The starting design is a 94-residue minibinder against a halobacterial protein of the polyketide cyclase / dehydrase and lipid transport family.

Target sequence: MDRLVVDTVVYRPAEEVFTFLREFPGYANYSEYLERVDELDAEAGEQARYALRFSWWKLDYTARSVVTAVDEDERIEWELLGDFDAGGRWLVAERETPAGAPEWAETATAVRFEVEYAPETAHSGLVDLPRLVSLDWVIEKAKPLVEREARTVVERAAADLEGRARSVDLTVRTGADAADSAFPPEEKA

Starting binder sequence: GGGSAFIVFLFFVLFIDYLKDEHKEEGIDVDIGDDPDDPNTIELTLTIPDDDDPDDVRVYIRRVNAYDPDGFDNVADVLEEFEYRIREWLRRHQ

All structures and binding effects here are predictions, and experiments might show something different.

The binder's first helix lays a mostly hydrophobic surface against the target, with its F9 nestled among target W137, V138, K141, A142 and L145. Its second helix covers the target loop bearing W56, W57 and K58, while binder D34, on a strand, forms a salt bridge with target K141. Each round makes one or two changes to the best design so far, called the parent. Changes always refer to binder residues.

What does E80→I do, given that this glutamate on the second helix rests against target W57 and hydrogen-bonds to it?

It is expected to reduce affinity, and the starting design remains the parent. The variant cannot be placed reliably on the target, so its contacts are unknown. Isoleucine's side chain cannot form a hydrogen bond, which may be the cost.

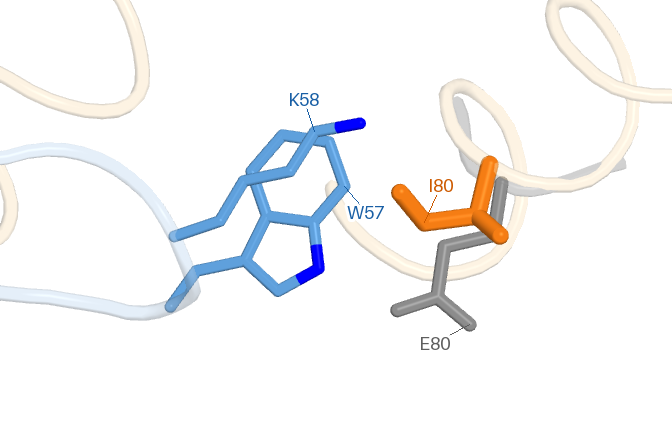
E80→I is overlaid on the parent's pose, with the old side chain in gray, the new one in orange and target W57 and K58 in blue. Only one of the repeated predictions is pictured each time, with dashes for its possible hydrogen bonds; only those that persist from model to model count as bonds in the text.

How does L10→E/D34→E fare, when the leucine touches target F84 and the aspartate pairs with target K141?

The calculation disfavors the pair and finds no dependable binding arrangement. A charge beside a phenylalanine ring is a plausible penalty, though lengthening the acid at position 34 could also strain the salt bridge.

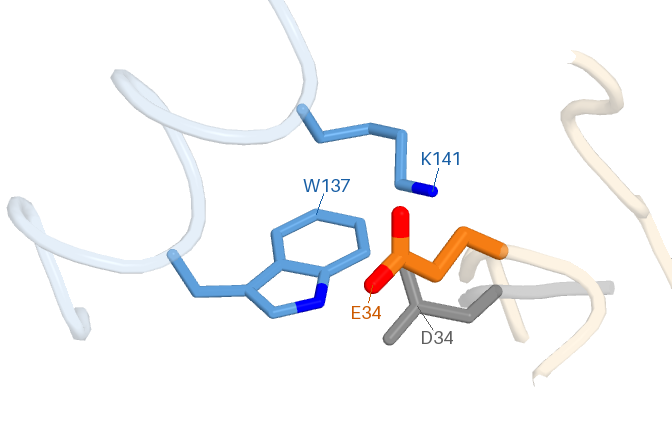
D34→E is superimposed on the parent's pose beside target W137 and K141.

What about E80→D, which shortens the acid that hydrogen-bonds to target W57?

This change is predicted to be beneficial and is carried forward. D80 keeps both the hydrogen bond and the packing against the tryptophan, while binder S4 gains hydrogen bonds to target E149. A shorter acid may hold the same interaction with less flexibility to lose, although the local contacts alone do not explain the gain.

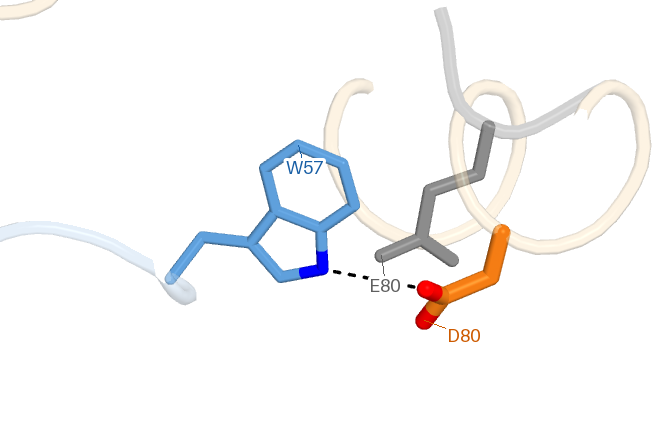
E80→D is shown next to target W57.

What follows from S4→A/F6→L, where the serine meets target Y33, F54 and E149 and the phenylalanine lies against target I139 and A142?

The variant is inferior by the score and is set aside. A4 retains only target F54, giving up the hydrogen bonds to E149, and L6 touches target I139 and V146. Losing the serine's polar anchor is a reasonable suspect, but the two changes are not separated here.

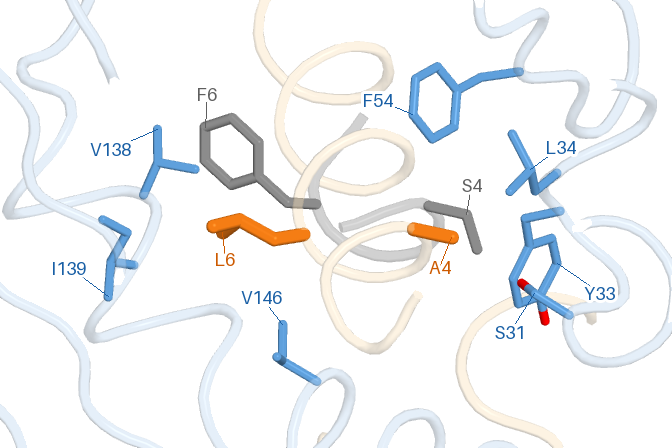
S4→A/F6→L appears among target residues including Y33, F54, I139 and V146.

How does D17→K play out, reversing the charge of a first-helix residue that touches target L132?

It is predicted to be strongly deleterious, so the parent keeps D17. No trustworthy pose emerges to show why. The neighboring target loop may accommodate a short side chain more easily than a long one.

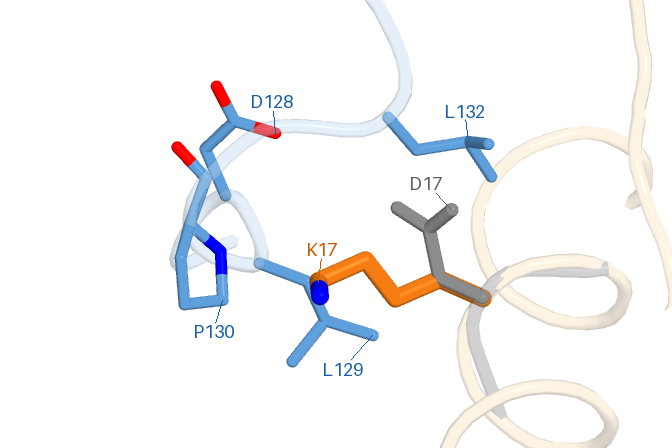
D17→K is laid onto the parent's pose near target D128, L129, P130 and L132.

And S4→L/D17→W, which replaces the serine bonded to target E149 and the aspartate beside target L132?

A large drop in affinity is expected, and neither change is kept. The binder's placement is too uncertain to assign contacts. Both changes swap a small polar side chain for a bulky hydrophobic one, so crowding or lost hydrogen bonding could be responsible.

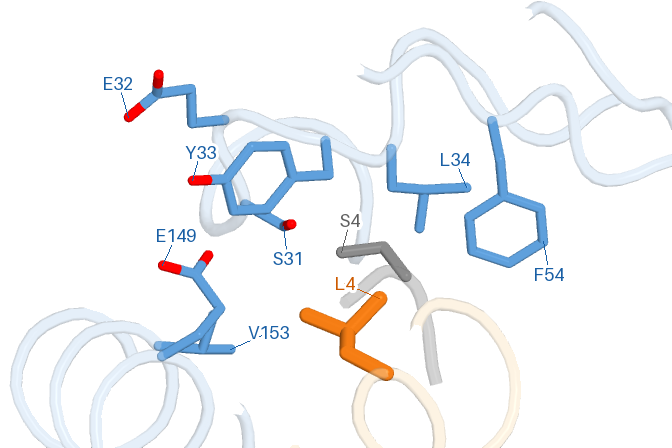
S4→L is shown with nearby target residues, including S31, Y33, F54 and E149.

What is the effect of A66→L, at a loop alanine that only grazes target L145 and R148?

The change is predicted to be neutral, and the parent stays as it is. L66 reaches target K141 and L145 and makes a backbone hydrogen bond to R148. Elsewhere, binder S4 loses its backbone hydrogen bond to target E149 and other contacts reshuffle, so gains and losses may cancel.

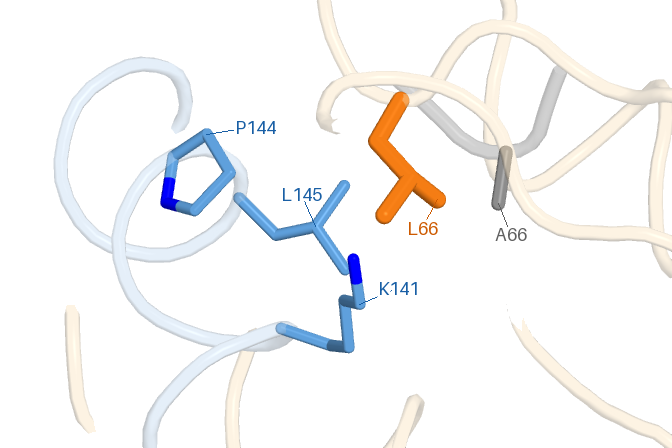
A66→L is drawn beside target K141, P144 and L145.

What comes of F9→L/D17→F, with the phenylalanine set into the target helix from W137 to L145 and the aspartate against target L132?

This pair is disfavored by the calculation and dropped. The binder shifts, bringing L9 to target I139, A142 and V146, and F17 to target L129, P130, V133 and V138. Binder S4 comes away from target Y33 and F54. The new hydrophobic contacts apparently do not make up for the original seating.

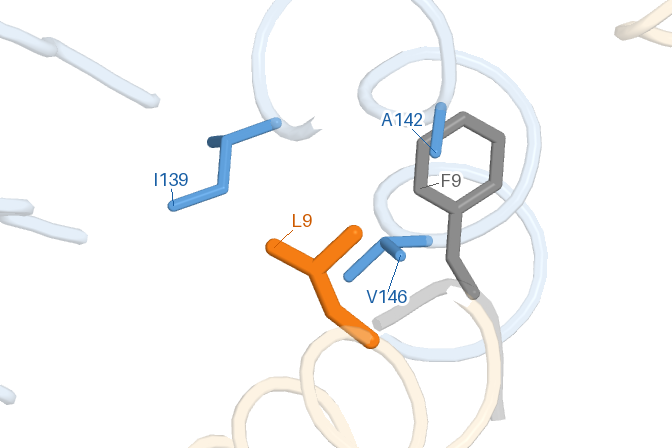
F9→L is shown near target I139, A142 and V146, with the parent laid onto the new pose.

How does the design respond to F11→V/Y18→M, when the phenylalanine leans on target Y61 and the tyrosine has no consistent target partner?

Affinity is expected to fall, leaving the parent in place. V11 touches target F54 and Y61, while M18 also finds no lasting contact. The pose moves and binder S4 again leaves target Y33 and F54, perhaps because a short, branched valine lets the helix settle differently.

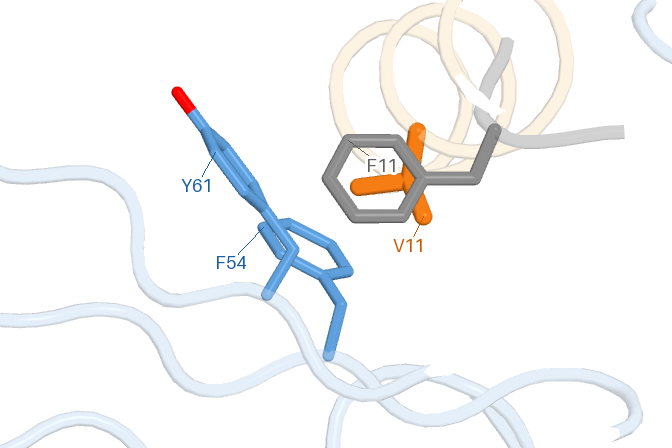
F11→V appears beside target F54 and Y61, with the parent superimposed on the new pose.

What happens with P69→W, at a loop proline that just brushes target R148?

The tryptophan variant is inferior by the score and goes no further. W69 spreads across target Y33, L145, R148 and E149, but binder Y67 loses its packing and hydrogen bond with target K141. Proline may help shape this loop, in which case added contact comes at the expense of its neighbors.

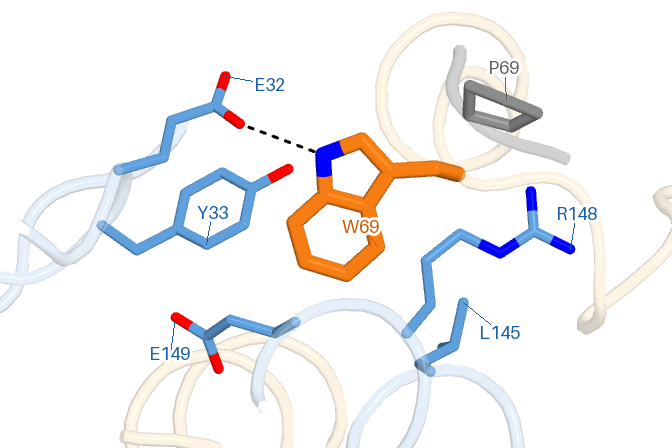
P69→W is shown with target E32, Y33, L145, R148 and E149.

Where does F11→R/V75→L lead, given that the phenylalanine contacts target Y61 and the valine contacts target W56?

The pair is expected to enhance affinity, and this variant becomes the parent. R11 still lies against target Y61, while L75 only skims target L145. Binder D17 picks up target P130, though S4 loses its hydrogen bonds to target E149. Arginine may suit this site because its long stem can pack against a ring while its tip stays hydrated, but neither change can be credited alone.

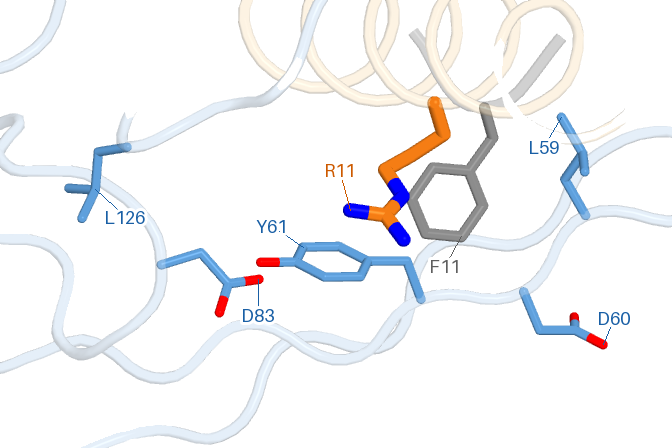
F11→R is drawn among target L59, D60, Y61, D83 and L126.

What does F72→V do where the second helix sets a ring against target Y33, W56 and L145?

The prediction is a deleterious effect, so F72 stays. V72 reaches the same three target residues, but it probably fills the space between them less completely and offers no aromatic surface.

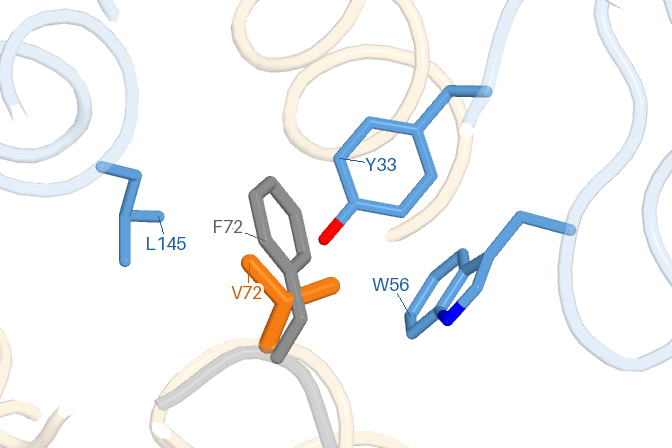
F72→V is shown with target Y33, W56 and L145.

How about E83→V, at the glutamate that forms a salt bridge with target K58?

The calculation disfavors it, and the glutamate is retained. V83 makes no stable contact with the target. Binder D80 takes up a salt bridge with target K58, which seems an incomplete substitute for having both acids near this loop.

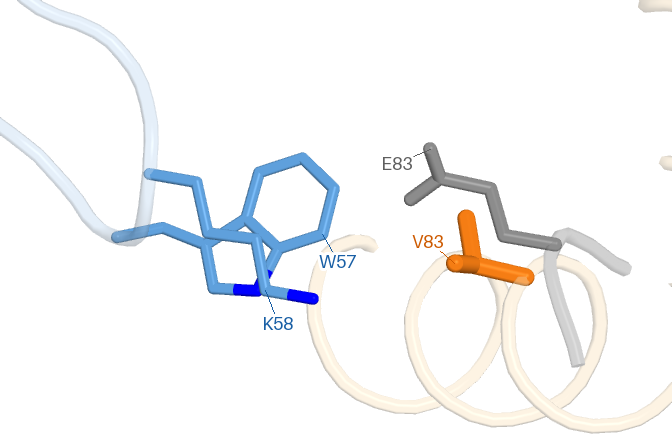
E83→V appears next to target W57 and K58.

What results from F6→L/I7→V, which trims the residues touching target I139 and target F54 and Y61, respectively?

The variant is superior by the score, and both changes pass into the parent. L6 and V7 keep the same partners, so the contacts do not explain the improvement. Since leucine is acceptable at position 6 here, S4→A looks the likelier cause of the earlier S4→A/F6→L setback, although the parents differ.

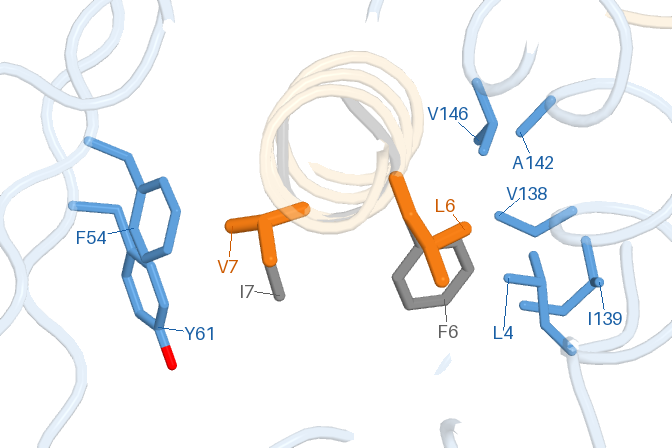
F6→L/I7→V is shown among target residues including F54, Y61, I139 and A142.

How does F9→L/P69→E compare, when the phenylalanine touches target W137, V138, K141, A142 and L145 and the proline now rests on target R148?

It is expected to reduce affinity and is not adopted. L9 holds target V138, K141 and A142 but misses W137 and L145, and E69 makes only glancing contact with target R148, with no salt bridge. Both variants carrying F9→L fall behind, suggesting that the ring's reach matters, though each includes a second change.

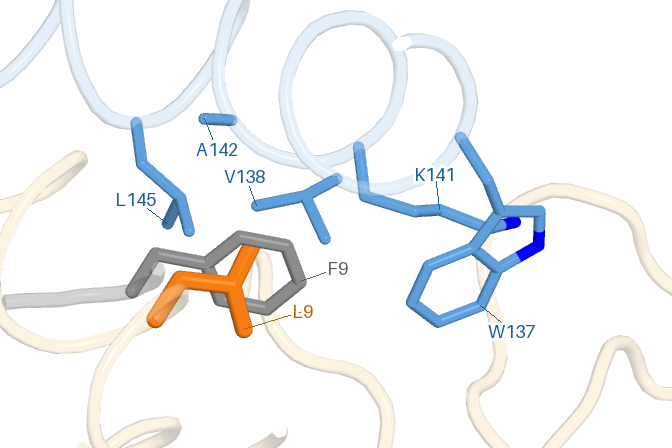
F9→L is drawn against target W137, V138, K141, A142 and L145.

What of L10→I/E83→D, where the leucine contacts target F84 and V138 and the glutamate pairs with target K58?

Together they are predicted to be neutral, and the parent is unchanged. I10 keeps only target F84, and D83 hardly reaches target K58. New packing of binder V13 on target V138, and of binder L75 and L79 on target W56, may offset those losses.

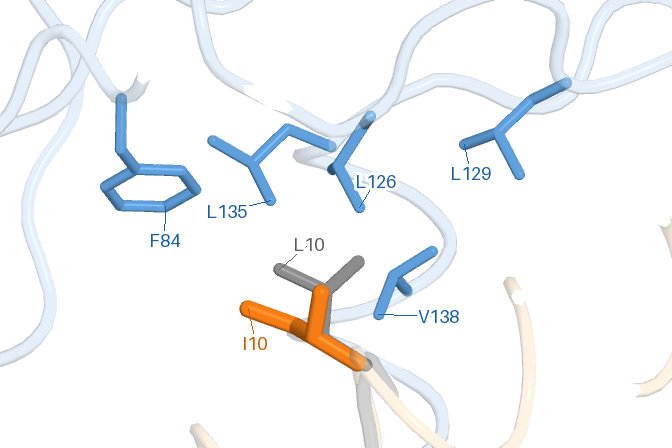
L10→I is shown with target F84, L126, L129, L135 and V138.

What does A66→L do in the present parent, where the alanine sits against target P144?

Here it is favored by the calculation and kept. L66 lies along target K141, binder S4 regains its hydrogen bonds to target E149, and binder A5 meets target L145. The same change was neutral earlier, so its value appears to depend on how the intervening changes seat the binder.

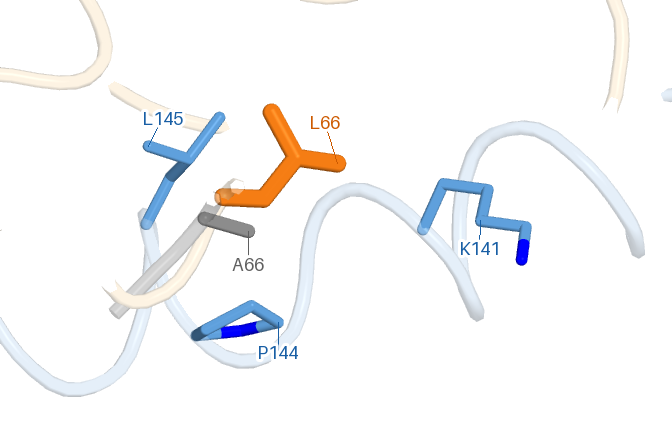
A66→L appears alongside target K141, P144 and L145.

This variant is the best overall. It carries F6→L/I7→V/F11→R/A66→L/V75→L/E80→D, is far superior to the starting design by the score, and has a confidently predicted interface.

Final binder sequence: GGGSALVVFLRFVLFIDYLKDEHKEEGIDVDIGDDPDDPNTIELTLTIPDDDDPDDVRVYIRRVNLYDPDGFDNLADVLDEFEYRIREWLRRHQ

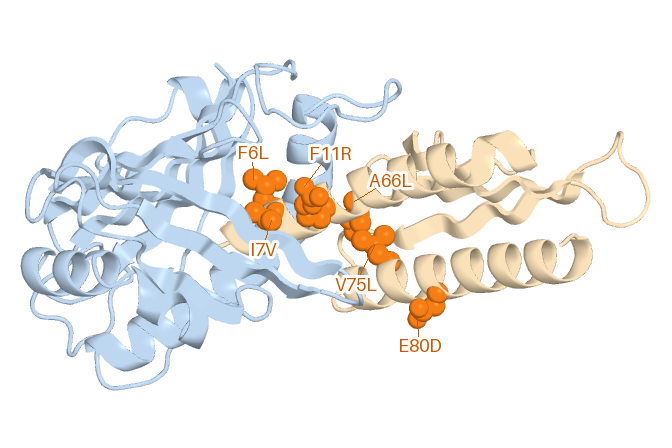
The final complex is shown with the target in pale blue, the binder in pale orange and the side chains that differ from the start as orange spheres.

What, then, does this target want from a binder?

The predictions favor a hydrophobic first helix with aromatic F9 against the target's W137 to L145 stretch, supported by a second ring, binder F72, among target Y33, W56 and L145. Moderate aliphatic side chains serve at binder positions 6, 7 and 10, and leucine at 66 can help, depending on context. Arginine at 11 is favored in combination with leucine at 75.

Around this core, the predictions favor small or acidic polar residues on the binder: S4 near target E149, D17 by target P130, D34 with target K141, a short acid at 80 for target W57, and an acid at 83 near target K58. They argue against shrinking the rings at binder positions 9 and 72, making 80 or 83 hydrophobic, placing lysine at 17, or replacing P69 with tryptophan. Charge at 10, aromatic bulk at 17 and loss of S4 also look unfavorable, though that evidence comes only from paired changes.